# Mutating a minibinder against a DNA end protector protein

The target is the DNA end protector protein of a Candidatus Pacearchaeota archaeon, possibly a single domain of it. The site is mostly helical, mixing hydrophobic, polar and charged side chains.

Target sequence: MATIFDNLKQAGQNAIAWLRQNAAKLSSVTPTELMRDADNKTNNMQMGKMYMFHYDPKHKTKLPYYDTFPLVIPIEKYSDGFLGLNMHYLAPKLRLNLLEGLMTITNNKSMNENTRMMVTYNMLNSTKKHRYFKPTLKRYLATHVQSQFLNIKADEWETAIFLPVEQFVKKNKKAVWKLSEELLS

Starting 89-residue binder: EVFFELFKKVMKKFDKYSKKFKYLSADEVVVFFKSYQEKSLKILEEEFEKNKLSKKQKKEFLEFFDDIIGILKDAYKNLAEAKEKKKED

The predicted pose of the binder on its target:
């Protein structure tokens, strides 16, 4: 049985053309539907991979806004949780630019697999000290994760960043993206 | 917003440069990264001016770019050195 990602492959297509061709399929995707993929769920995330999960922030009454269905690349693990880049805090064009930069490493044939993983990890870890990543940089508490982690395979990353499954509370996604861009100016 | 466009641009240029890697000795990797850095800085200066980035914004991106160069240079030097050791055997 094909997954949602099997039905939405970009396969090297122009991103705008792909979005136009798949607008109806994209609009029908929900977090519930995505989380039915039992084969790609895990309780143990790996740093530098990409995951979706349900999340209920501990101090949500004090947060000005937050995402309850994050799309995260984890970059550091702690005893009580993890730090990661939630791509949902960027407008899709910004997500694509960031991802295309990273994918020159993950797709690079001049490196072996271990070297690609080490380079990817080191580059992601460096994002902690550069303010341009602050809108995406979020701390997650393990006890507040409400599901298993859905692992997004590397060839599915270009599709995942365009899935309209942001679940922002207190502000809509357009307002969140505008605030993120203001922080970057 | 321009930050991620600049990141994409320097990594795209790196991808083209990396195609030569299999022909490089460890010493040639240093020259490779110097050339990549110089060519990328010309692109960045043009983009900094075009987008009217502040001194602070330029400094912040160049600090990030220096980190990227360091990470990549170390990785390719190690790969080239490992390959040279195999040839000696």

All structures and binding effects here are computed predictions, not experimental findings. Each candidate is built on and compared with the reference, the best design so far. Residues belong to the binder unless assigned to the target.

## Met11→Thr and Phe21→His

Problem: In helix 1, Met11 rests against target Gly101, Thr104, Ile105 and Met123, while Phe21 grazes target Ser110. What is the verdict on these mutations: tighter, looser or the same?

Solution: About the same, by prediction, so the reference stays. Thr11 loses target Met123 but hydrogen-bonds to the target's Gly101 backbone, perhaps compensating. His21 makes no lasting contact.

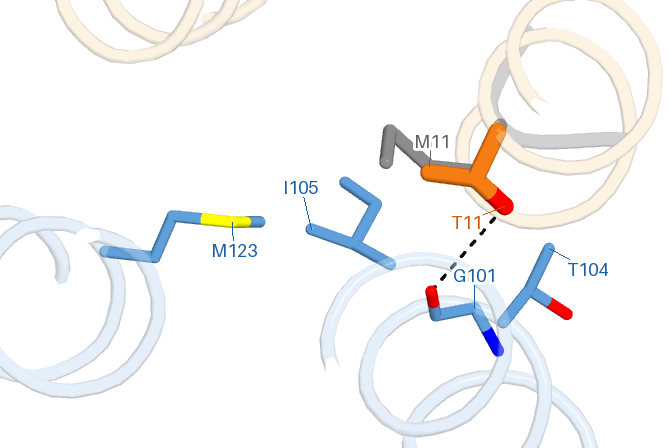
Met11→Thr, with the old side chain gray, the new orange, and target Gly101, Thr104, Ile105 and Met123 blue. In every panel, a dashed line is a polar contact in that particular model; a bond that most other predictions lack is treated as absent in the text.

## Asp15→Gln

Problem: Asp15 in helix 1 lies against target Thr104. Is glutamine a neutral change for binding?

Solution: No, it is predicted to help and is carried forward. Gln15 keeps that contact, and Phe14 gains target Ile105. An uncharged amide may settle more easily beside this partly hydrophobic surface.

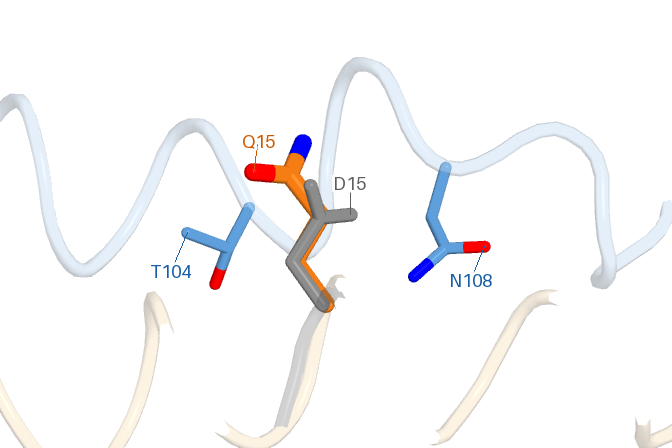
Asp15→Gln with target Thr104 and Asn108.

## Ala75→Ser

Problem: Ala75 in helix 3 brushes target Thr115 and Val119. Does serine outperform the reference?

Solution: No, predicted binding is far weaker. Ser75 still brushes target Val119, while Leu79 loses target Met111. A hydroxyl may be unwelcome beside the nonpolar valine.

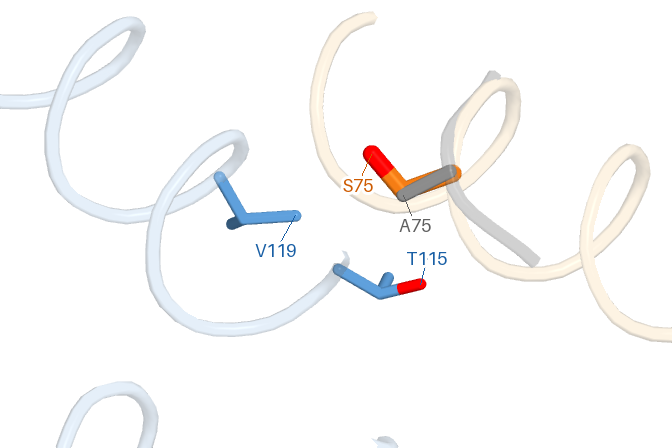
Ala75→Ser with target Thr115 and Val119.

## Phe4→Ile and Glu60→Ile

Problem: Phe4 in helix 1 nestles among target Leu90, Leu94, Leu98, Phe133 and Leu184. Glu60 in helix 3 salt-bridges target Arg131 and hydrogen-bonds to target Tyr132. Can I order this candidate without risking binding?

Solution: No, binding is expected to drop sharply, and the binder cannot be reliably placed. Lost aromatic packing, lost polar bonds or both could be responsible.

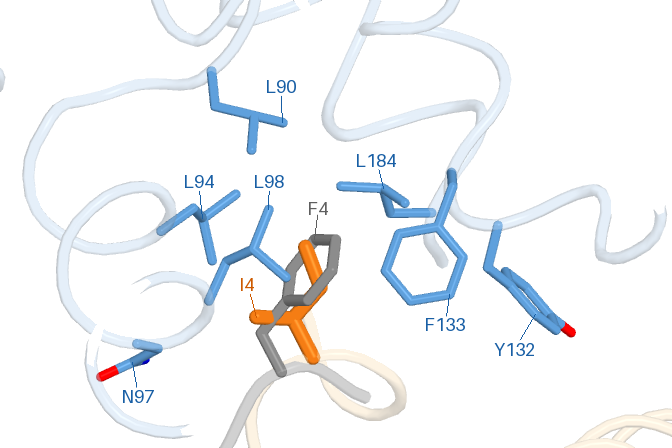
Phe4→Ile with target Leu90, Leu94, Leu98, Phe133 and Leu184.

## Glu1→Lys and Phe3→Thr

Problem: N-terminal Glu1 touches target Leu94, near the like-charged target Glu181. Phe3 in helix 1 meets target Tyr132 and Phe133. Would this candidate be stronger or weaker?

Solution: Much weaker, the prediction suggests. Lys1 keeps target Leu94, while Thr3 retains only target Tyr132. Lost ring packing may outweigh new contacts with that tyrosine elsewhere, though neither mutation is isolated.

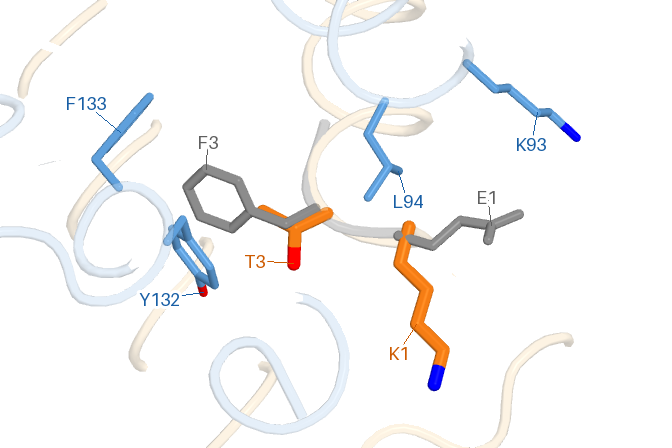
Glu1→Lys and Phe3→Thr with target Leu94, Tyr132 and Phe133.

## Phe7→Gly and Phe64→Leu

Problem: Phe7 in helix 1 covers target Leu98, Gly101, Leu102 and Met123. Phe64 in helix 3 meets target His130 and Phe133. Tighter or looser after these mutations?

Solution: Far looser, as modelled, with no dependable arrangement. Removing both rings probably leaves hydrophobic space unfilled, and glycine may also destabilize the helix.

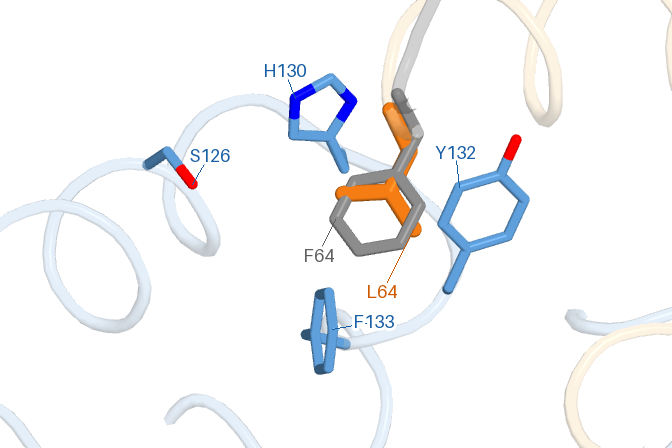
Phe64→Leu with target His130, Tyr132 and Phe133.

## Glu63→Gln and Phe64→Ser

Problem: Glu63 in helix 3 skims target His130, while Phe64 leans on target His130 and Phe133. Is the verdict tighter, looser or unchanged?

Solution: Predicted binding is much looser, and the placement is uncertain. Trading a ring for small, polar serine is the likelier cause, although Gln63 may contribute.

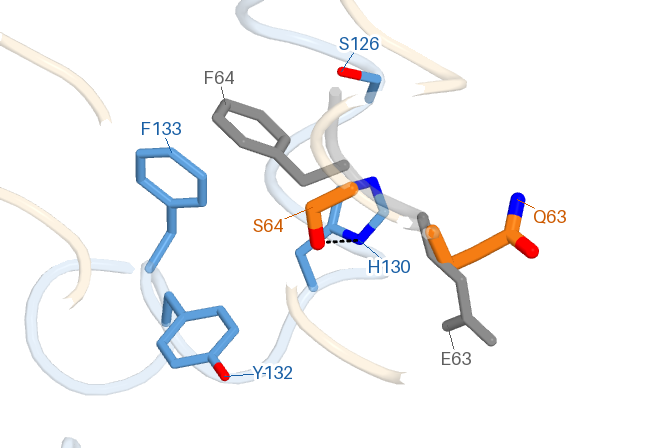
Phe64→Ser and Glu63→Gln with target His130 and Phe133.

## Met11→Ala and Phe64→Asp

Problem: Met11 spans target Gly101, Thr104, Ile105 and Met123, and Phe64 adjoins target His130 and Phe133. Are these mutations neutral?

Solution: No, they are predicted to be very detrimental, and no trustworthy complex emerges. Alanine offers less packing surface, and aspartate may bury a charge.

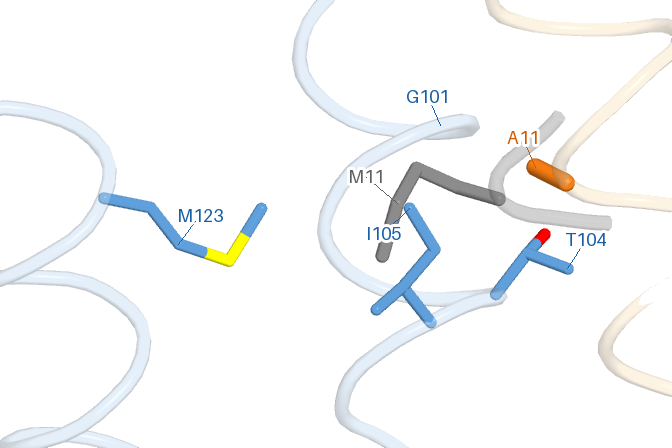
Met11→Ala with target Gly101, Thr104, Ile105 and Met123.

## Lys8→Arg and Lys12→Leu

Problem: In helix 1, Lys8 touches target Asn97 and salt-bridges target Glu100, while Lys12 grazes target Glu100 and Thr104. Does this candidate outperform the reference?

Solution: Yes, by prediction, and both mutations are kept. Arg8 preserves the lysine's contacts, and Leu12 only skims target Thr104. The contacts do not explain the gain.

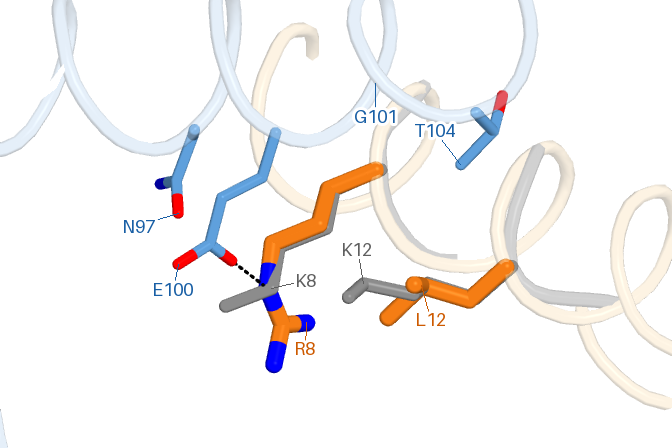
Lys8→Arg and Lys12→Leu with target Asn97, Glu100 and Thr104.

## Leu72→Tyr

Problem: Leu72 in helix 3 lightly contacts target Ile105 and Val119. Can I order the tyrosine candidate without losing binding?

Solution: No, binding is expected to drop. Tyr72 reaches target Met111 and Val119, but Phe7 loses target Met123 and Phe14 loses target Ile105. The bulkier ring may nudge helix 1 away.

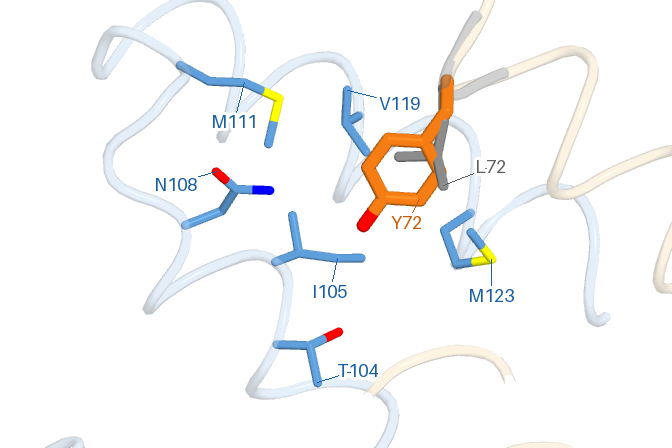
Leu72→Tyr with target Ile105, Met111, Val119 and Met123.

## Ala75→Gly

Problem: Ala75 sits just within reach of target Thr115 and Val119. Would glycine make a stronger or weaker candidate?

Solution: Neither; predicted binding is similar, and alanine stays. Gly75 keeps those light contacts, Leu79 loses target Met111 and Thr115, and Leu72 gains target Ile105. This position seems to tolerate shrinking better than an added hydroxyl.

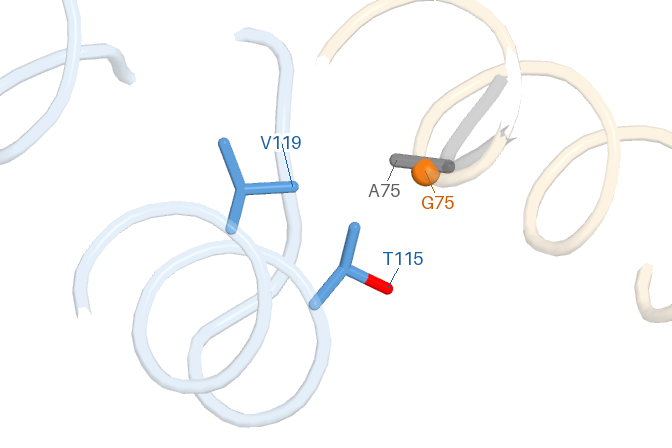
Ala75→Gly with target Thr115 and Val119.

## Phe7→Asn and Leu12→Asn

Problem: Phe7 presses against target Leu98, Gly101, Leu102 and Met123, while Leu12 skims target Thr104. Tighter or looser with asparagines?

Solution: Far looser in the prediction, which settles on no reliable placement. A polar amide probably cannot replace the ring on this hydrophobic patch, though Asn12 may also matter.

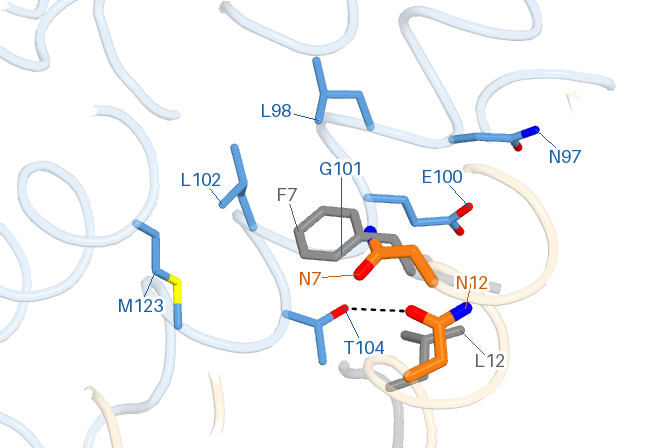
Phe7→Asn and Leu12→Asn with target Leu98, Leu102, Thr104 and Met123.

## Ser18→Gln

Problem: Ser18 in helix 1 hydrogen-bonds to target Asn108. What is the verdict on glutamine: tighter, looser or the same?

Solution: Much looser, as computed. Gln18 touches target Asn108 without that bond, while Phe7 loses target Met123 and Phe14 loses target Ile105. The longer side chain apparently does not fit this spacing.

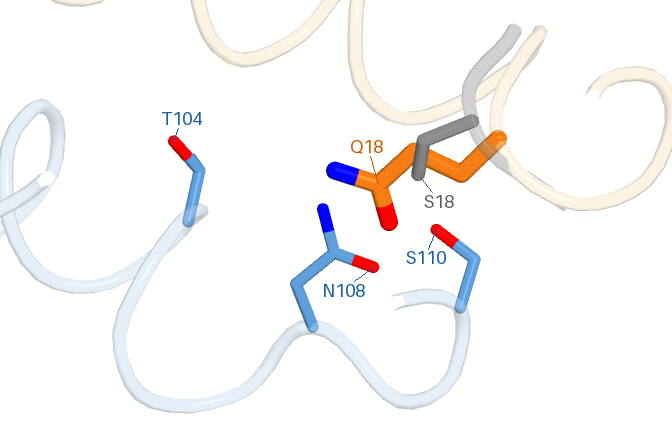
Ser18→Gln with target Thr104, Asn108 and Ser110.

## Glu1→Arg and Asp67→Pro

Problem: Glu1 rests on target Leu94. Asp67 in helix 3 salt-bridges target Lys129 and hydrogen-bonds to target His130. Is this pair of mutations neutral?

Solution: No, predicted binding suffers greatly. Arg1 only grazes target Leu94, Pro67 loses the polar bonds, and Ile71 loses target Met123. Proline may also distort the helix, but its effect is not isolated.

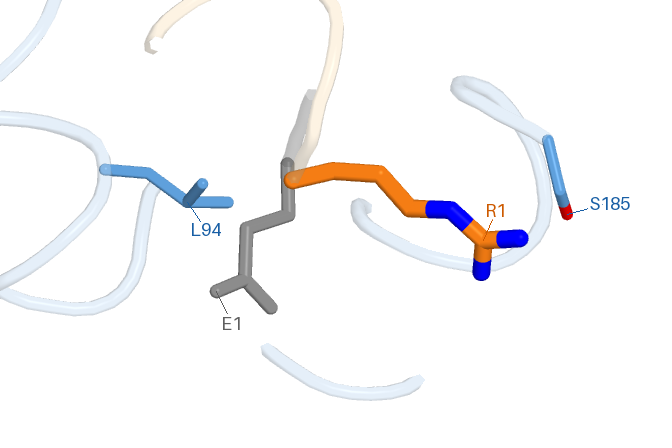
Glu1→Arg with target Leu94 and Ser185.

## Glu1→Ser and Lys22→Pro

Problem: Glu1 touches target Leu94 near target Glu181, while Lys22 in helix 1 has no stable target partner. Does this candidate outperform the reference?

Solution: Yes, it is predicted to, and it becomes the reference. Ser1 makes a backbone hydrogen bond with target Glu181 and touches target Leu184, while Pro22 meets target Ser110. Relieved charge repulsion, added contacts or both may help.

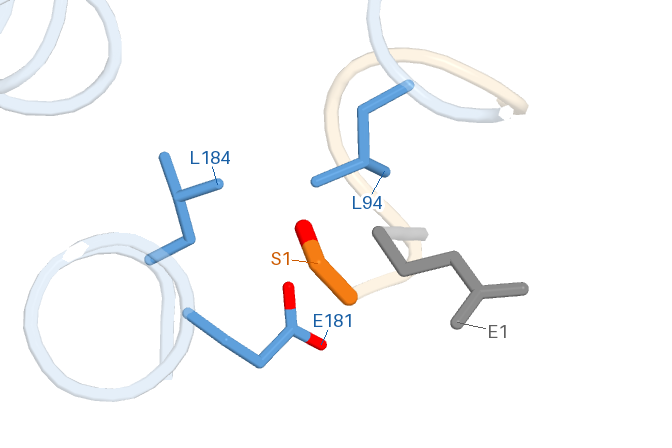
Glu1→Ser with target Leu94, Glu181 and Leu184.

## Gln57→Glu and Leu72→Tyr

Problem: In helix 3, Gln57 brushes target Arg131, Tyr132 and Ser185, and Leu72 now rests on target Ile105. Can I order this candidate without risking binding?

Solution: No, a steep drop is expected. Glu57 loses target Arg131. Tyr72 meets target Met111 and Val119, while Phe7 and Phe14 again lose contacts. Crowding by tyrosine may recur, with glutamate possibly adding harm.

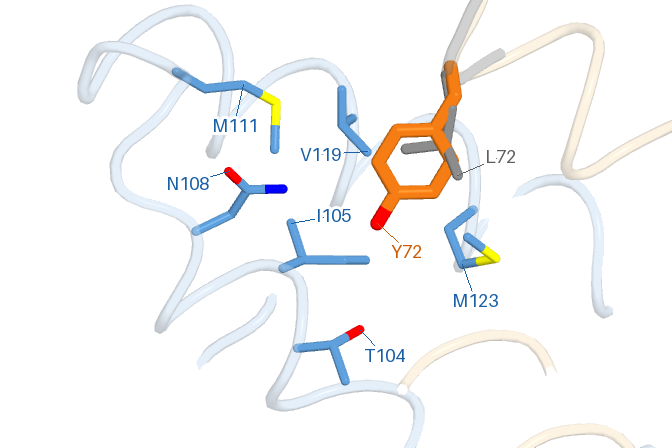
Leu72→Tyr with target Ile105, Met111 and Val119.

## Phe14→Val and Gln57→Asn

Problem: Phe14 in helix 1 leans on target Ile105, and Gln57 skims target Arg131, Tyr132 and Ser185. Would this candidate be stronger or weaker?

Solution: Far weaker, as modelled. Asn57 hydrogen-bonds to target Arg131 and, through backbone, target Tyr132, but Glu60 loses its bond to that tyrosine. Val14 makes no lasting contact, and Phe7 loses target Met123. These losses may outweigh the new bonds.

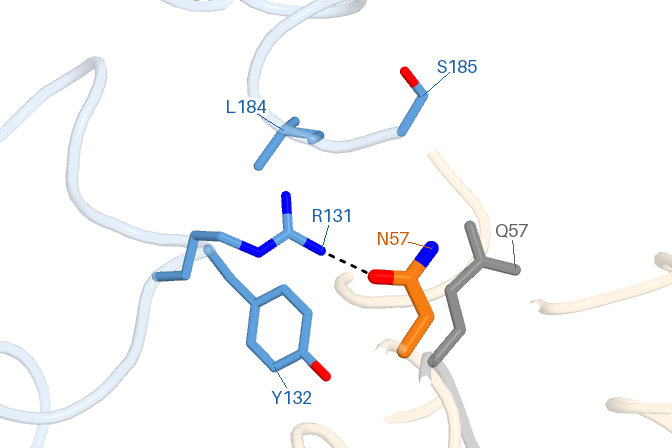
Gln57→Asn with target Arg131, Tyr132 and Ser185.

## Phe32→Trp

Problem: Phe32 in helix 2 has no persistent target contact. Tighter or looser with tryptophan?

Solution: Looser, by prediction. Trp32 also stays off the target, so direct contacts offer no explanation. Its bulk might disturb the binder's own packing.

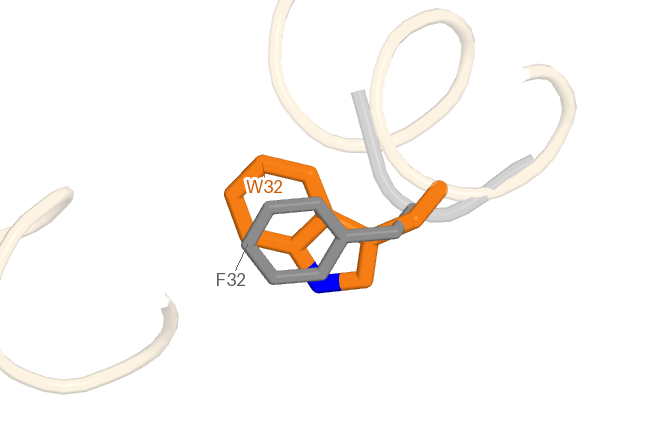
Phe32→Trp, with no target residue close enough to draw.

## The resulting design and what the target wants

The best design carries Glu1→Ser, Lys8→Arg, Lys12→Leu, Asp15→Gln and Lys22→Pro, and is predicted to bind far better than the start.

Final sequence: SVFFELFRKVMLKFQKYSKKFPYLSADEVVVFFKSYQEKSLKILEEEFEKNKLSKKQKKEFLEFFDDIIGILKDAYKNLAEAKEKKKED

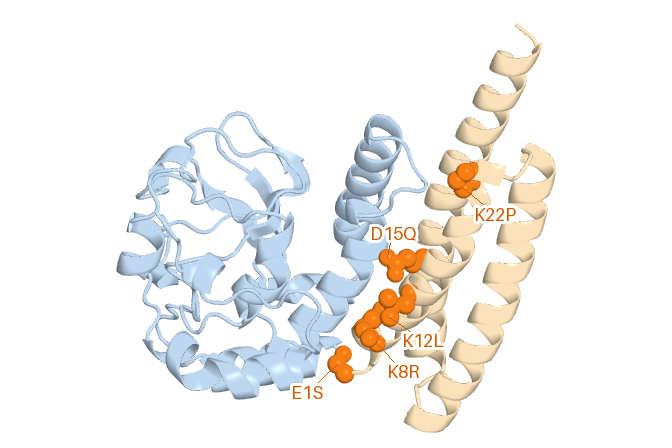
The final complex, with the target pale blue, the binder pale orange and mutated side chains as orange spheres.

The predictions favor large hydrophobic side chains on helices 1 and 3. Phe3, Phe4, Phe7, Phe14 and Phe64 cover the surface around target Leu98, Ile105, Met123 and Phe133, although the evidence for each comes from paired mutations.

Around this core, they favor uncharged Gln15 and short Ser18, which hydrogen-bonds to target Asn108. The best design also pairs Arg8, Glu60 and Asp67 with target Glu100, Arg131 and Lys129, respectively. Ser1 with Pro22, and Arg8 with Leu12, are favored as pairs.

The predictions argue against shrinking the core rings or making them polar, and against tyrosine at 72, serine at 75, tryptophan at 32 and probably proline at 67. New contacts do not appear to pay when helix 1 loses packing in exchange.